# Substitutions in an antibody Fv against a DUF3006 domain-containing protein

The target was a DUF3006 domain-containing protein from Nanoarchaeota.

Target sequence: MYESFDYIKEGIIYGKIKNIMKDKVIIEISGKEYAFDKPVDINKLNLGDYVRFYMKNNNIIYIEKISQNLYENIKKILESLNE

Starting Fv, with heavy (HC) and light (LC) chains each numbered sequentially: VH: QVQLVQSGAEVKKPGASVKVSCKASGYTFTKYSMHWVRQAPGQGLEWMGRIRPKSGDTKYAPRLQDRVTMTRDTSTSTVYMELSSLRSEDTAVYYCARIKHSYVHPKAVWGQGTTVTVSS VL: DVVMTQSPLSLPVTLGQPASISCKSSQSLELLLGLSILNWFQQRPGQSPRRLIYKVPQLVSGVPDRFSGSGSGTDFTLKISRVEAEDVGVYYCMQKSKEPHTFGQGTRLEIK

Here is the predicted structure of the unmutated complex.
């Protein structure tokens, strides 16, 4: 159903909350949806929120809401560096 | 799988030009810039420039911009780097690389390298 | 151009001991708060480089947990918590925040 996010072992990832399920949160990262175990901070977040999170071994350690403007700026910068 | 395969080794005299090819496979060629990086014997890595395969747009390192030309052929998914007015200091291994900025598949992909030897 | 300065340039280390490599840029690499495009590459003898750290601090999958990257702005560090024999090689920082992109001079890690 949803892929595991296996590309980064540890680090800070940017994404968008797509769904909050019983035991999982679904986050869109680079246009694709991935499932993570719900972090303790999830109660502060809503469906559709843009987020920055610290992840280690596919576990979200810390997650926070960020503005859409910040998210879109990061996305545009990374895309321009690929082009 | 993503691969970058470069043309073979070259031996050149000072004043000549060299054109190195880099054939890409396993991804959408026009979606990502291709970078060229060289490494003289016993020395560090030097960024030479990049080409955007879709548009053909280039950006070159200022040290080399008068002598380097990067082109591509989208029908064969191949980029080319040509360095003119060769000097002995241009003796190096030349790499093409896709250095992508994405959390998905963040590994860089490098060609195998092309040794260019410039000797009088 | 952004000049990247690595120290030390030569790093002999005893097996099992930690190693630390500094990379400093002549200009801030920060494009937005918390966003600096600073990569770390490892080049083993006779091989093409490989990316260890994507856009500090992201550790690429397949790279051992003993590697970590940190820093922001102008000051960046690569650490190896316990050096192993396969860690021998040259380590390069590379900035892509600004064009032209630039590498540090490299740090040669050797087992003493």
């Amino acid at each position: 159903m949803y892929e595991s996010f296996d590309y980064i072992k540890e680090g800070i990832i940017y994404g968008k909350i797509k769904n909050i399920m019983k035991d999982k949160v679904i986050i869109e990262i680079s246009g694709k949806e991935y499932a993570f175990d719900k972090p303790v901070d999830i109660n502060k977040l809503n469906l559709g929120d843009y987020v920055r999170f610290y992840m280690k071994n596919n576990n979200i350690i810390y997650i926070e809401k960020i503005s859409q403007n910040l998210y879109e700026n990061i996305k545009k910068i990374l895309e321009s560096l690929n082009e | 799988q993503v691969q970058l395969v470069q043309s073979g080794a070259e031996v050149k005299k000072p004043g000549a030009s060299v054109k190195v090819s880099c054939k890409a496979s396993g991804y959408t060629f026009t979606k990502y810039s291709m970078h060229w990086v060289r490494q003289a014997p016993g020395q560090g890595l030097e960024w030479m420039g990049r080409i955007r395969p879709k548009s053909g747009d280039t950006k070159y390192a200022p040290r080399l911009q008068d002598r380097v030309t990067m082109t591509r052929d989208t029908s064969t998914s191949t980029v080319y780097m040509e360095l003119s007015s060769l000097r002995s200091e241009d003796t190096a291994v030349y790499y093409c690389a896709r250095i992508k900025h994405s959390y998905v598949h963040p590994k860089a992909v490098w060609g195998q390298g092309t040794t260019v030897t410039v000797s009088s | 151009d952004v000049v990247m300065t690595q120290s030390p340039l030569s790093l002999p280390v005893t097996l099992g001991q930690p190693a630390s490599i500094s990379c400093k840029s002549s200009q801030s690499l920060e494009l937005l708060l918390g966003l600096s495009i600073l990569n770390w590459f490892q080049q083993r003898p006779g091989q093409s480089p490989r990316r260890l750290i994507y856009k500090v601090p992201q550790l690429v999958s397949g790279v051992p947990d003993r590697f970590s990257g940190s820093g922001s702005g102008t000051d960046f560090t690569l650490k190896i918590s316990r050096v192993e024999a396969e860690d021998v090689g040259v380590y390069y920082c590379m900035q892509k925040s600004k064009e032209p992109h630039t590498f540090g001079q490299g740090t040669r890690l050797e087992i003493k």

Structures and outcomes alike are computational: a prediction, not an assay, decided each comparison.

## Step 1: HC S102I

What HC S102I did to predicted binding, relative to the starting design, was reduce it. The serine, in CDR-H3, had only grazed target S30. The isoleucine variant could not be placed reliably, so the contacts offered no explanation. The start remained the incumbent, the best design so far.

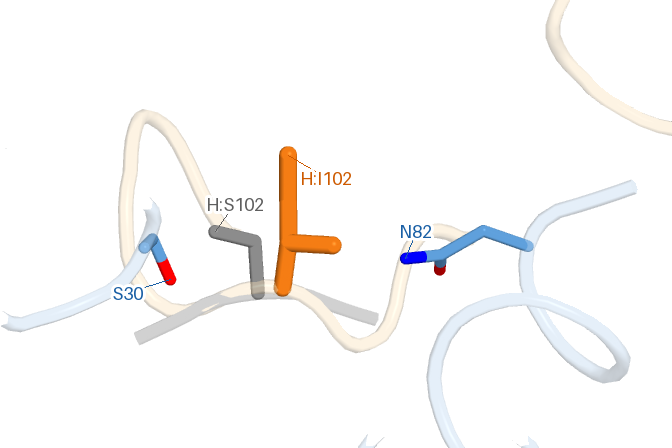
HC S102I beside target S30 and N82, with the old side chain gray, the new one orange and target residues blue. Each close-up shows one of several predicted models, with close polar atoms joined by dashes; the text goes by what most predictions agree on, which may be fewer bonds.

## Step 2: HC S33H

Compared with the incumbent, the binder carrying HC S33H showed essentially no change in predicted affinity. The CDR-H1 serine had hydrogen-bonded to the backbone of the target's last residues, N82 and E83. Histidine kept the main-chain bond to target N82, bonded to the backbone of L81 and E83, and packed against all three. The extra contact brought no evident benefit, and serine stayed.

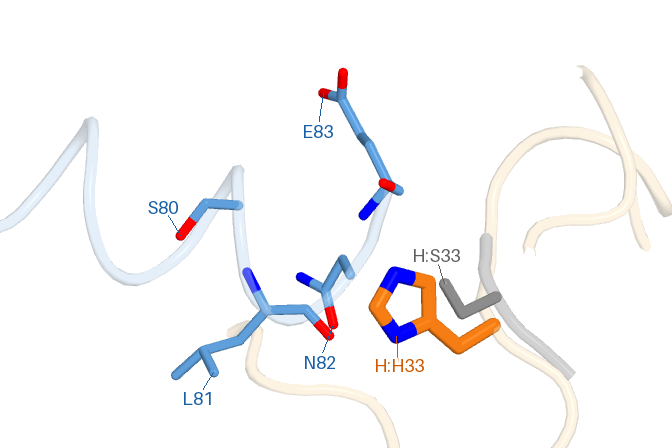
HC S33H with target S80, L81, N82 and E83.

## Step 3: LC I37A/Y54W/S61P/K96R

The LC I37A/Y54W/S61P/K96R variant was predicted to engage the target far less strongly than the incumbent, and was dropped. LC I37 had rested on target L81, while LC Y54 and K96 made only marginal contacts. LC S61 had hydrogen-bonded to the backbone of target D6, Y7 and I8. Proline lacks both a hydroxyl and an amide hydrogen, making it a plausible culprit, but with four substitutions and no dependable model the cause stayed open.

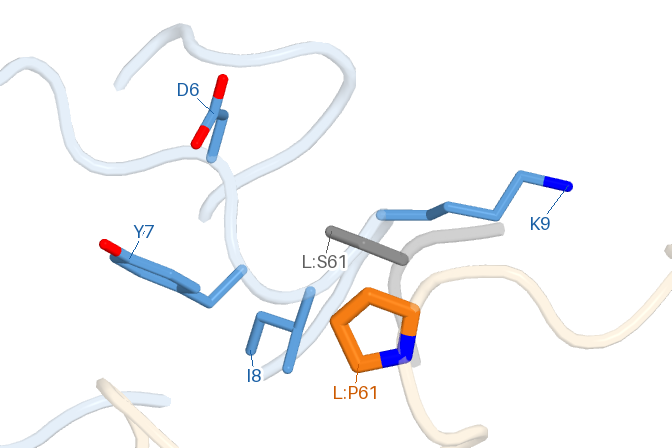
LC S61P with target D6, Y7, I8 and K9.

## Step 4: HC Y32A

HC Y32A made for a practically unchanged binder in the prediction, and was not kept. Removing the ring left only a glancing contact with target N82, against which HC K100 now packed. That compensation may explain why the tyrosine seemed dispensable.

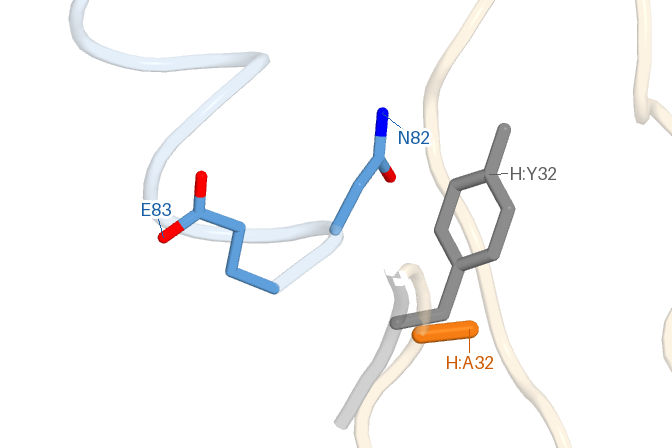
HC Y32A near target N82 and E83.

## Step 5: LC P57L

LC P57L did essentially nothing to computed binding. The CDR-L2 proline had lain against target I12, and leucine reached G11 as well. Elsewhere, HC Y103, HC H105 and LC K55 lost their packing on target Y14, Y7 and L78, respectively, perhaps offsetting the addition. The incumbent kept its proline.

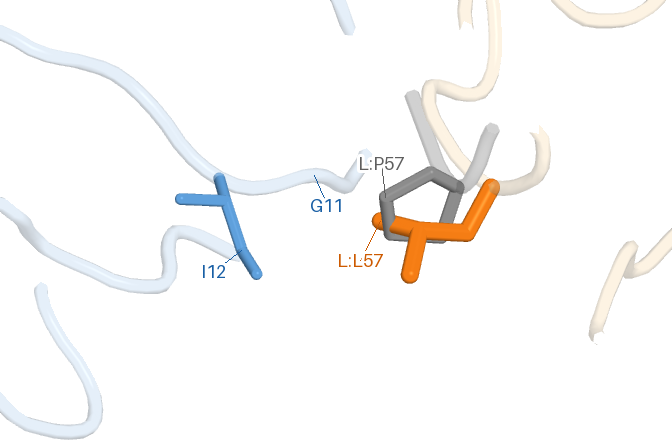
LC P57L beside target G11 and I12.

## Step 6: LC L33D

Compared with the incumbent, the binder carrying LC L33D showed a gain in predicted affinity. The CDR-L1 leucine had scarcely reached target R52. Aspartate formed a salt bridge with that arginine, hydrogen-bonded to target Y14, and packed against both and L70. A carboxylate suits a positive charge next to a hydrogen-bond donor, which probably outweighed the packing that other binder residues lost on target Y14 and I77. The substitution was carried forward.

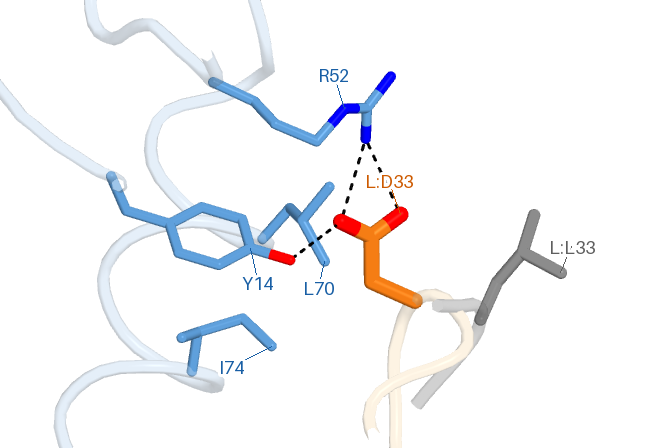
LC L33D with target Y14, R52, L70 and I74.

## Step 7: LC L32W

The LC L32W variant was predicted to engage the target far less strongly than the incumbent. Leucine had sat against a largely hydrophobic helical face formed by target L70, N73, I74 and I77. An indole may be too bulky there, although no trustworthy structure emerged to confirm it. Leucine was retained.

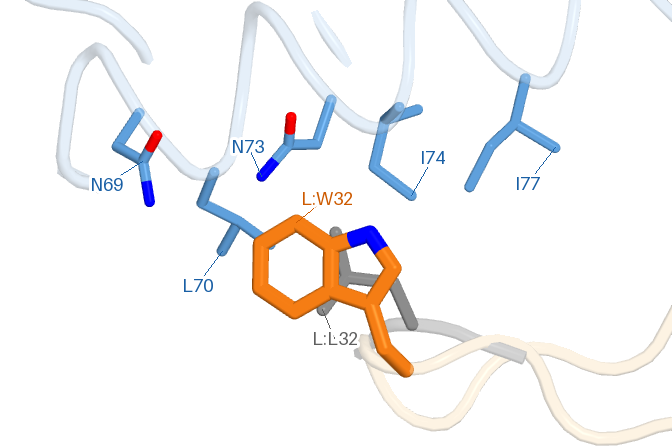
LC L32W with target N69, L70, N73, I74 and I77.

## Step 8: LC Q58N

LC Q58N made for a far better predicted binder, which became the incumbent. Asparagine, one methylene shorter, preserved the hydrogen bond to the backbone of target I12 while shifting its packing from G11 and I12 to I8. HC Y103 also gained a bond to the target I12 backbone and packing on Y14, and HC V104 met target S30, though LC Y54 lost its packing on target I8. Making the same bond with a shorter reach may have let CDR-H3 settle more favorably.

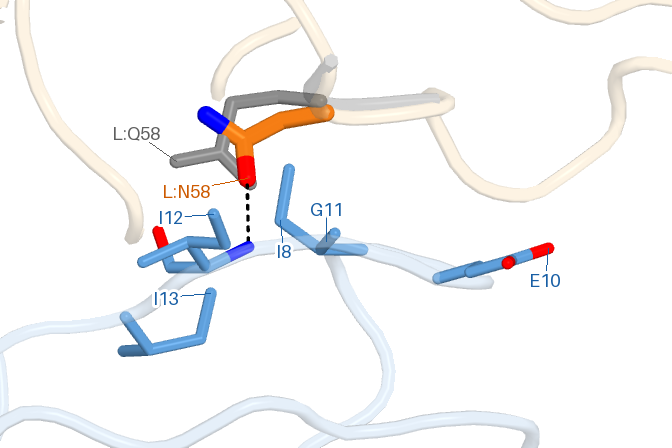
LC Q58N with target I8 and E10 through I13.

## Step 9: LC N58K

What LC N58K did to modelled binding was reduce it sharply. Lysine still bonded to the target I12 backbone and packed more widely, over I8, E10, G11 and I12, but the CDR-H3 contacts gained in step 8 disappeared. The bond alone was apparently insufficient, and length or charge probably mattered too. Asparagine stayed.

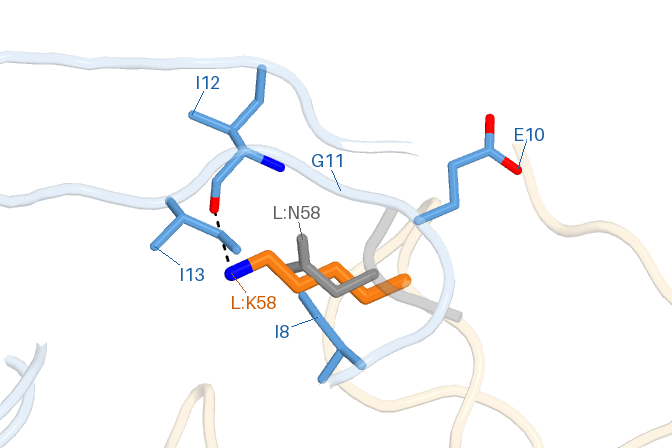
LC N58K with target I8 and E10 through I13.

## Step 10: HC S33Y/P106V and LC L31Y/L35Y

Compared with the incumbent, the binder carrying HC S33Y/P106V and LC L31Y/L35Y showed a large loss of predicted affinity, and was discarded. HC Y33 leaned on target E83 but made none of serine's hydrogen bonds, and HC R52 lost its own bond to the target E83 backbone. HC V106 and LC Y31 kept their predecessors' partners, while LC Y35 packed on target I12. A loosened hold on the target's C-terminus was a reasonable suspect, though no substitution was isolated.

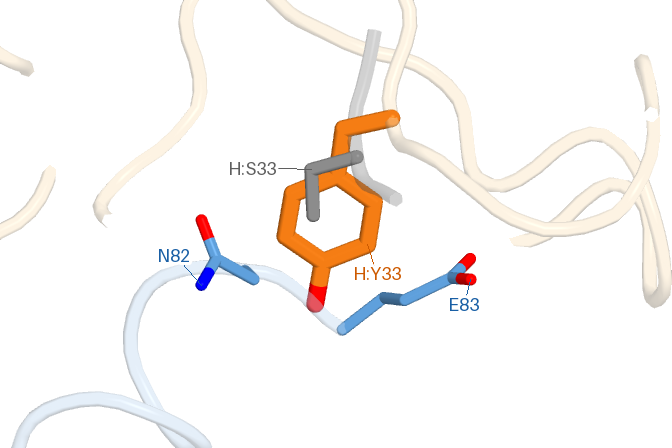
HC S33Y beside target N82 and E83.

## Step 11: LC N58S

The LC N58S variant was computed to engage the target far less strongly than the incumbent. Serine still touched target I8 but lost the bond to the I12 backbone, presumably because it was too short. HC V104 also came away from target S30 and Y34, and HC H105 lost a hydrogen bond to target Y7. Asparagine again stayed.

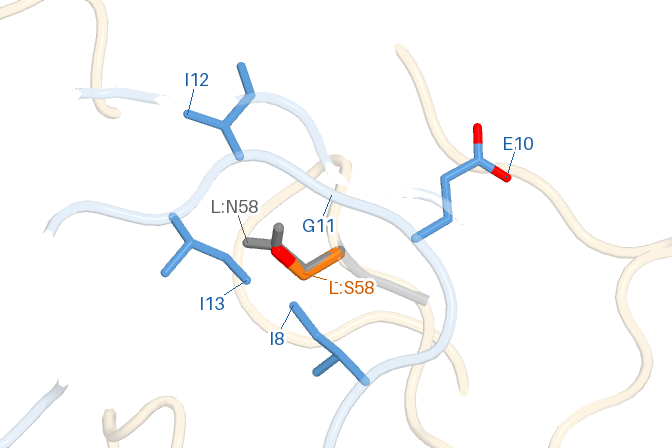
LC N58S with target I8 and E10 through I13.

## Step 12: HC S33K/K100I/S102D/Y103D

HC S33K/K100I/S102D/Y103D made for a better predicted binder, and all four substitutions were carried forward. HC K33 kept the main-chain bond to target N82, packed along L81 to E83, and bonded to the backbone of S80 and L81. An ammonium group suits the free carbonyls at a helix end. HC I100 packed against target N82, and HC D102 bonded through its backbone to target S30.

HC D103, however, gave up tyrosine's packing on target F5, I13, Y14 and I29 and its bond to I12. Gains around the target's C-terminus may have outweighed that loss, but credit could not be assigned to any one substitution.

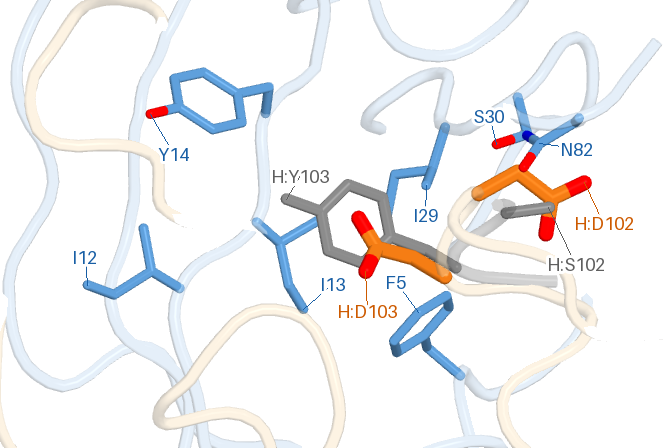
HC S102D/Y103D with target F5, I12, I13, Y14, I29, S30 and N82.

## Step 13: HC D102L/V104F and LC D33V/N58L

Together, HC D102L/V104F and LC D33V/N58L greatly reduced predicted binding, and the incumbent stood. HC F104 found broad hydrophobic contact with target F5, I8, I13, I29 and Y34. But LC V33 lost the salt bridge to target R52, LC L58 the bond to target I12, and HC L102 the bond to target S30. The added packing seemingly could not replace these polar interactions, in keeping with steps 6 and 11.

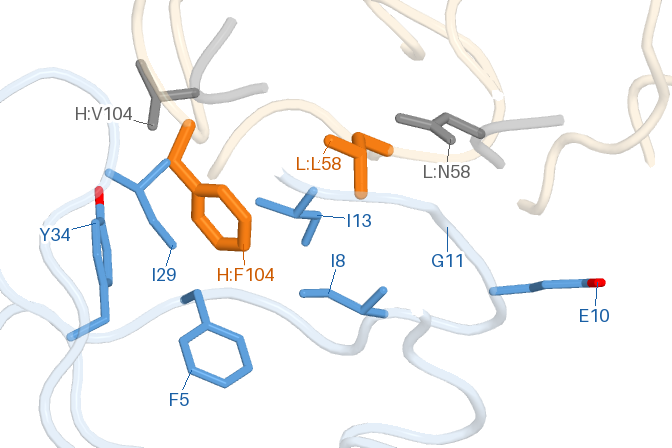
HC V104F and LC N58L with target F5, I8, E10, G11, I13, I29 and Y34.

## Step 14: HC Y32R/I100R/D102R and LC L59Q

Compared with the incumbent, the binder carrying HC Y32R/I100R/D102R and LC L59Q showed a loss of predicted affinity, and was set aside. HC R32 only brushed target N82, HC R100 still packed on it, and HC R102 bonded to the target S30 backbone. LC Q59 preserved the main-chain pairing with target K9 and E10. HC K33 lost its bond to target L81 and LC N58 its packing on target I8, but other contacts formed, leaving no clear explanation.

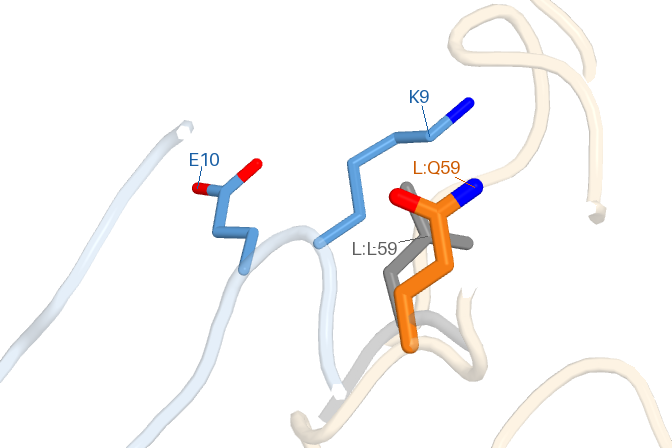
LC L59Q beside target K9 and E10.

## Step 15: LC V60Q

The LC V60Q variant was predicted to engage the target less strongly than the incumbent, so valine stayed. Both residues merely skirted target Y7, I8 and K9, and local contacts did not account for the result. HC K33 again lost its bond to target L81, suggesting an indirect effect.

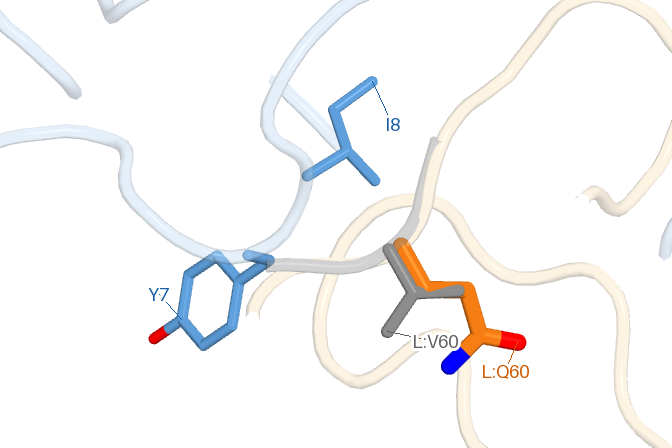
LC V60Q near target Y7 and I8.

## Step 16: HC Y32F/D103L and LC L32M/L59N

HC Y32F/D103L with LC L32M/L59N made for a far worse predicted binder, and was not adopted. HC F32 and LC M32 kept the same partners, and HC L103 gained packing on target I13 and I29. LC N59 held the main-chain pairing but no longer lay against target K9, and the bond from HC K33 to target L81 was lost. These modest changes did not readily explain so large a drop.

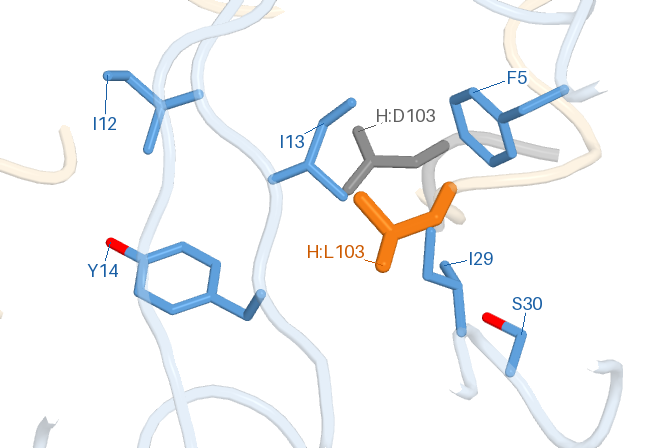
HC D103L with target F5, I12, I13, Y14, I29 and S30.

## The final design

The best design was the incumbent from step 12, carrying HC S33K/K100I/S102D/Y103D and LC L33D/Q58N. It was predicted to bind far better than the start, with a confidently modelled interface.

Final sequence: VH: QVQLVQSGAEVKKPGASVKVSCKASGYTFTKYKMHWVRQAPGQGLEWMGRIRPKSGDTKYAPRLQDRVTMTRDTSTSTVYMELSSLRSEDTAVYYCARIIHDDVHPKAVWGQGTTVTVSS VL: DVVMTQSPLSLPVTLGQPASISCKSSQSLELLDGLSILNWFQQRPGQSPRRLIYKVPNLVSGVPDRFSGSGSGTDFTLKISRVEAEDVGVYYCMQKSKEPHTFGQGTRLEIK

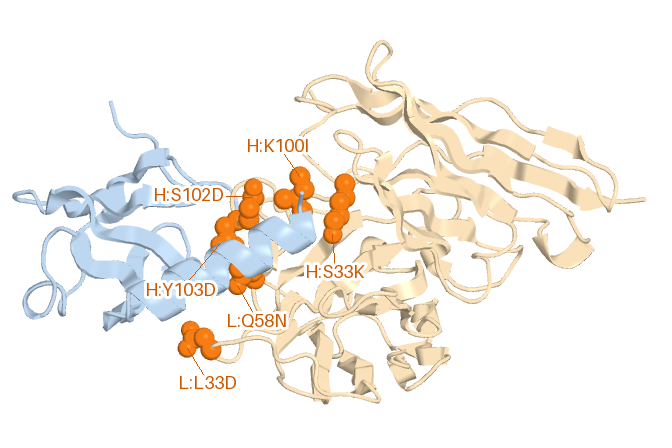
The final complex, with the target pale blue, the binder pale orange and side chains that differ from the start as orange spheres.

## What this target wants from a binder

The clearest predicted preferences lay in the light chain. LC 58 favored asparagine, compact yet able to bond to the target I12 backbone, over longer glutamine or lysine and shorter serine. LC 33 favored aspartate facing target R52 and Y14, and LC 32 favored leucine over tryptophan on the target helix. LC L59 and S61 held the backbone of target D6 to E10, though neither was varied alone.

In the heavy chain, the predictions favored hydrogen bonding to the target's C-terminal backbone from HC 33 and HC R52. Serine and histidine served about equally at HC 33, while lysine was favored as part of a set with HC I100, D102 and D103.

The predictions argued against isoleucine at HC 102 and glutamine at LC 60 and, less certainly, against proline at LC 61 and tyrosine at HC 33. Overall, they favored polar groups of suitable reach and charge over hydrophobic bulk added at the expense of hydrogen bonds or the salt bridge to target R52.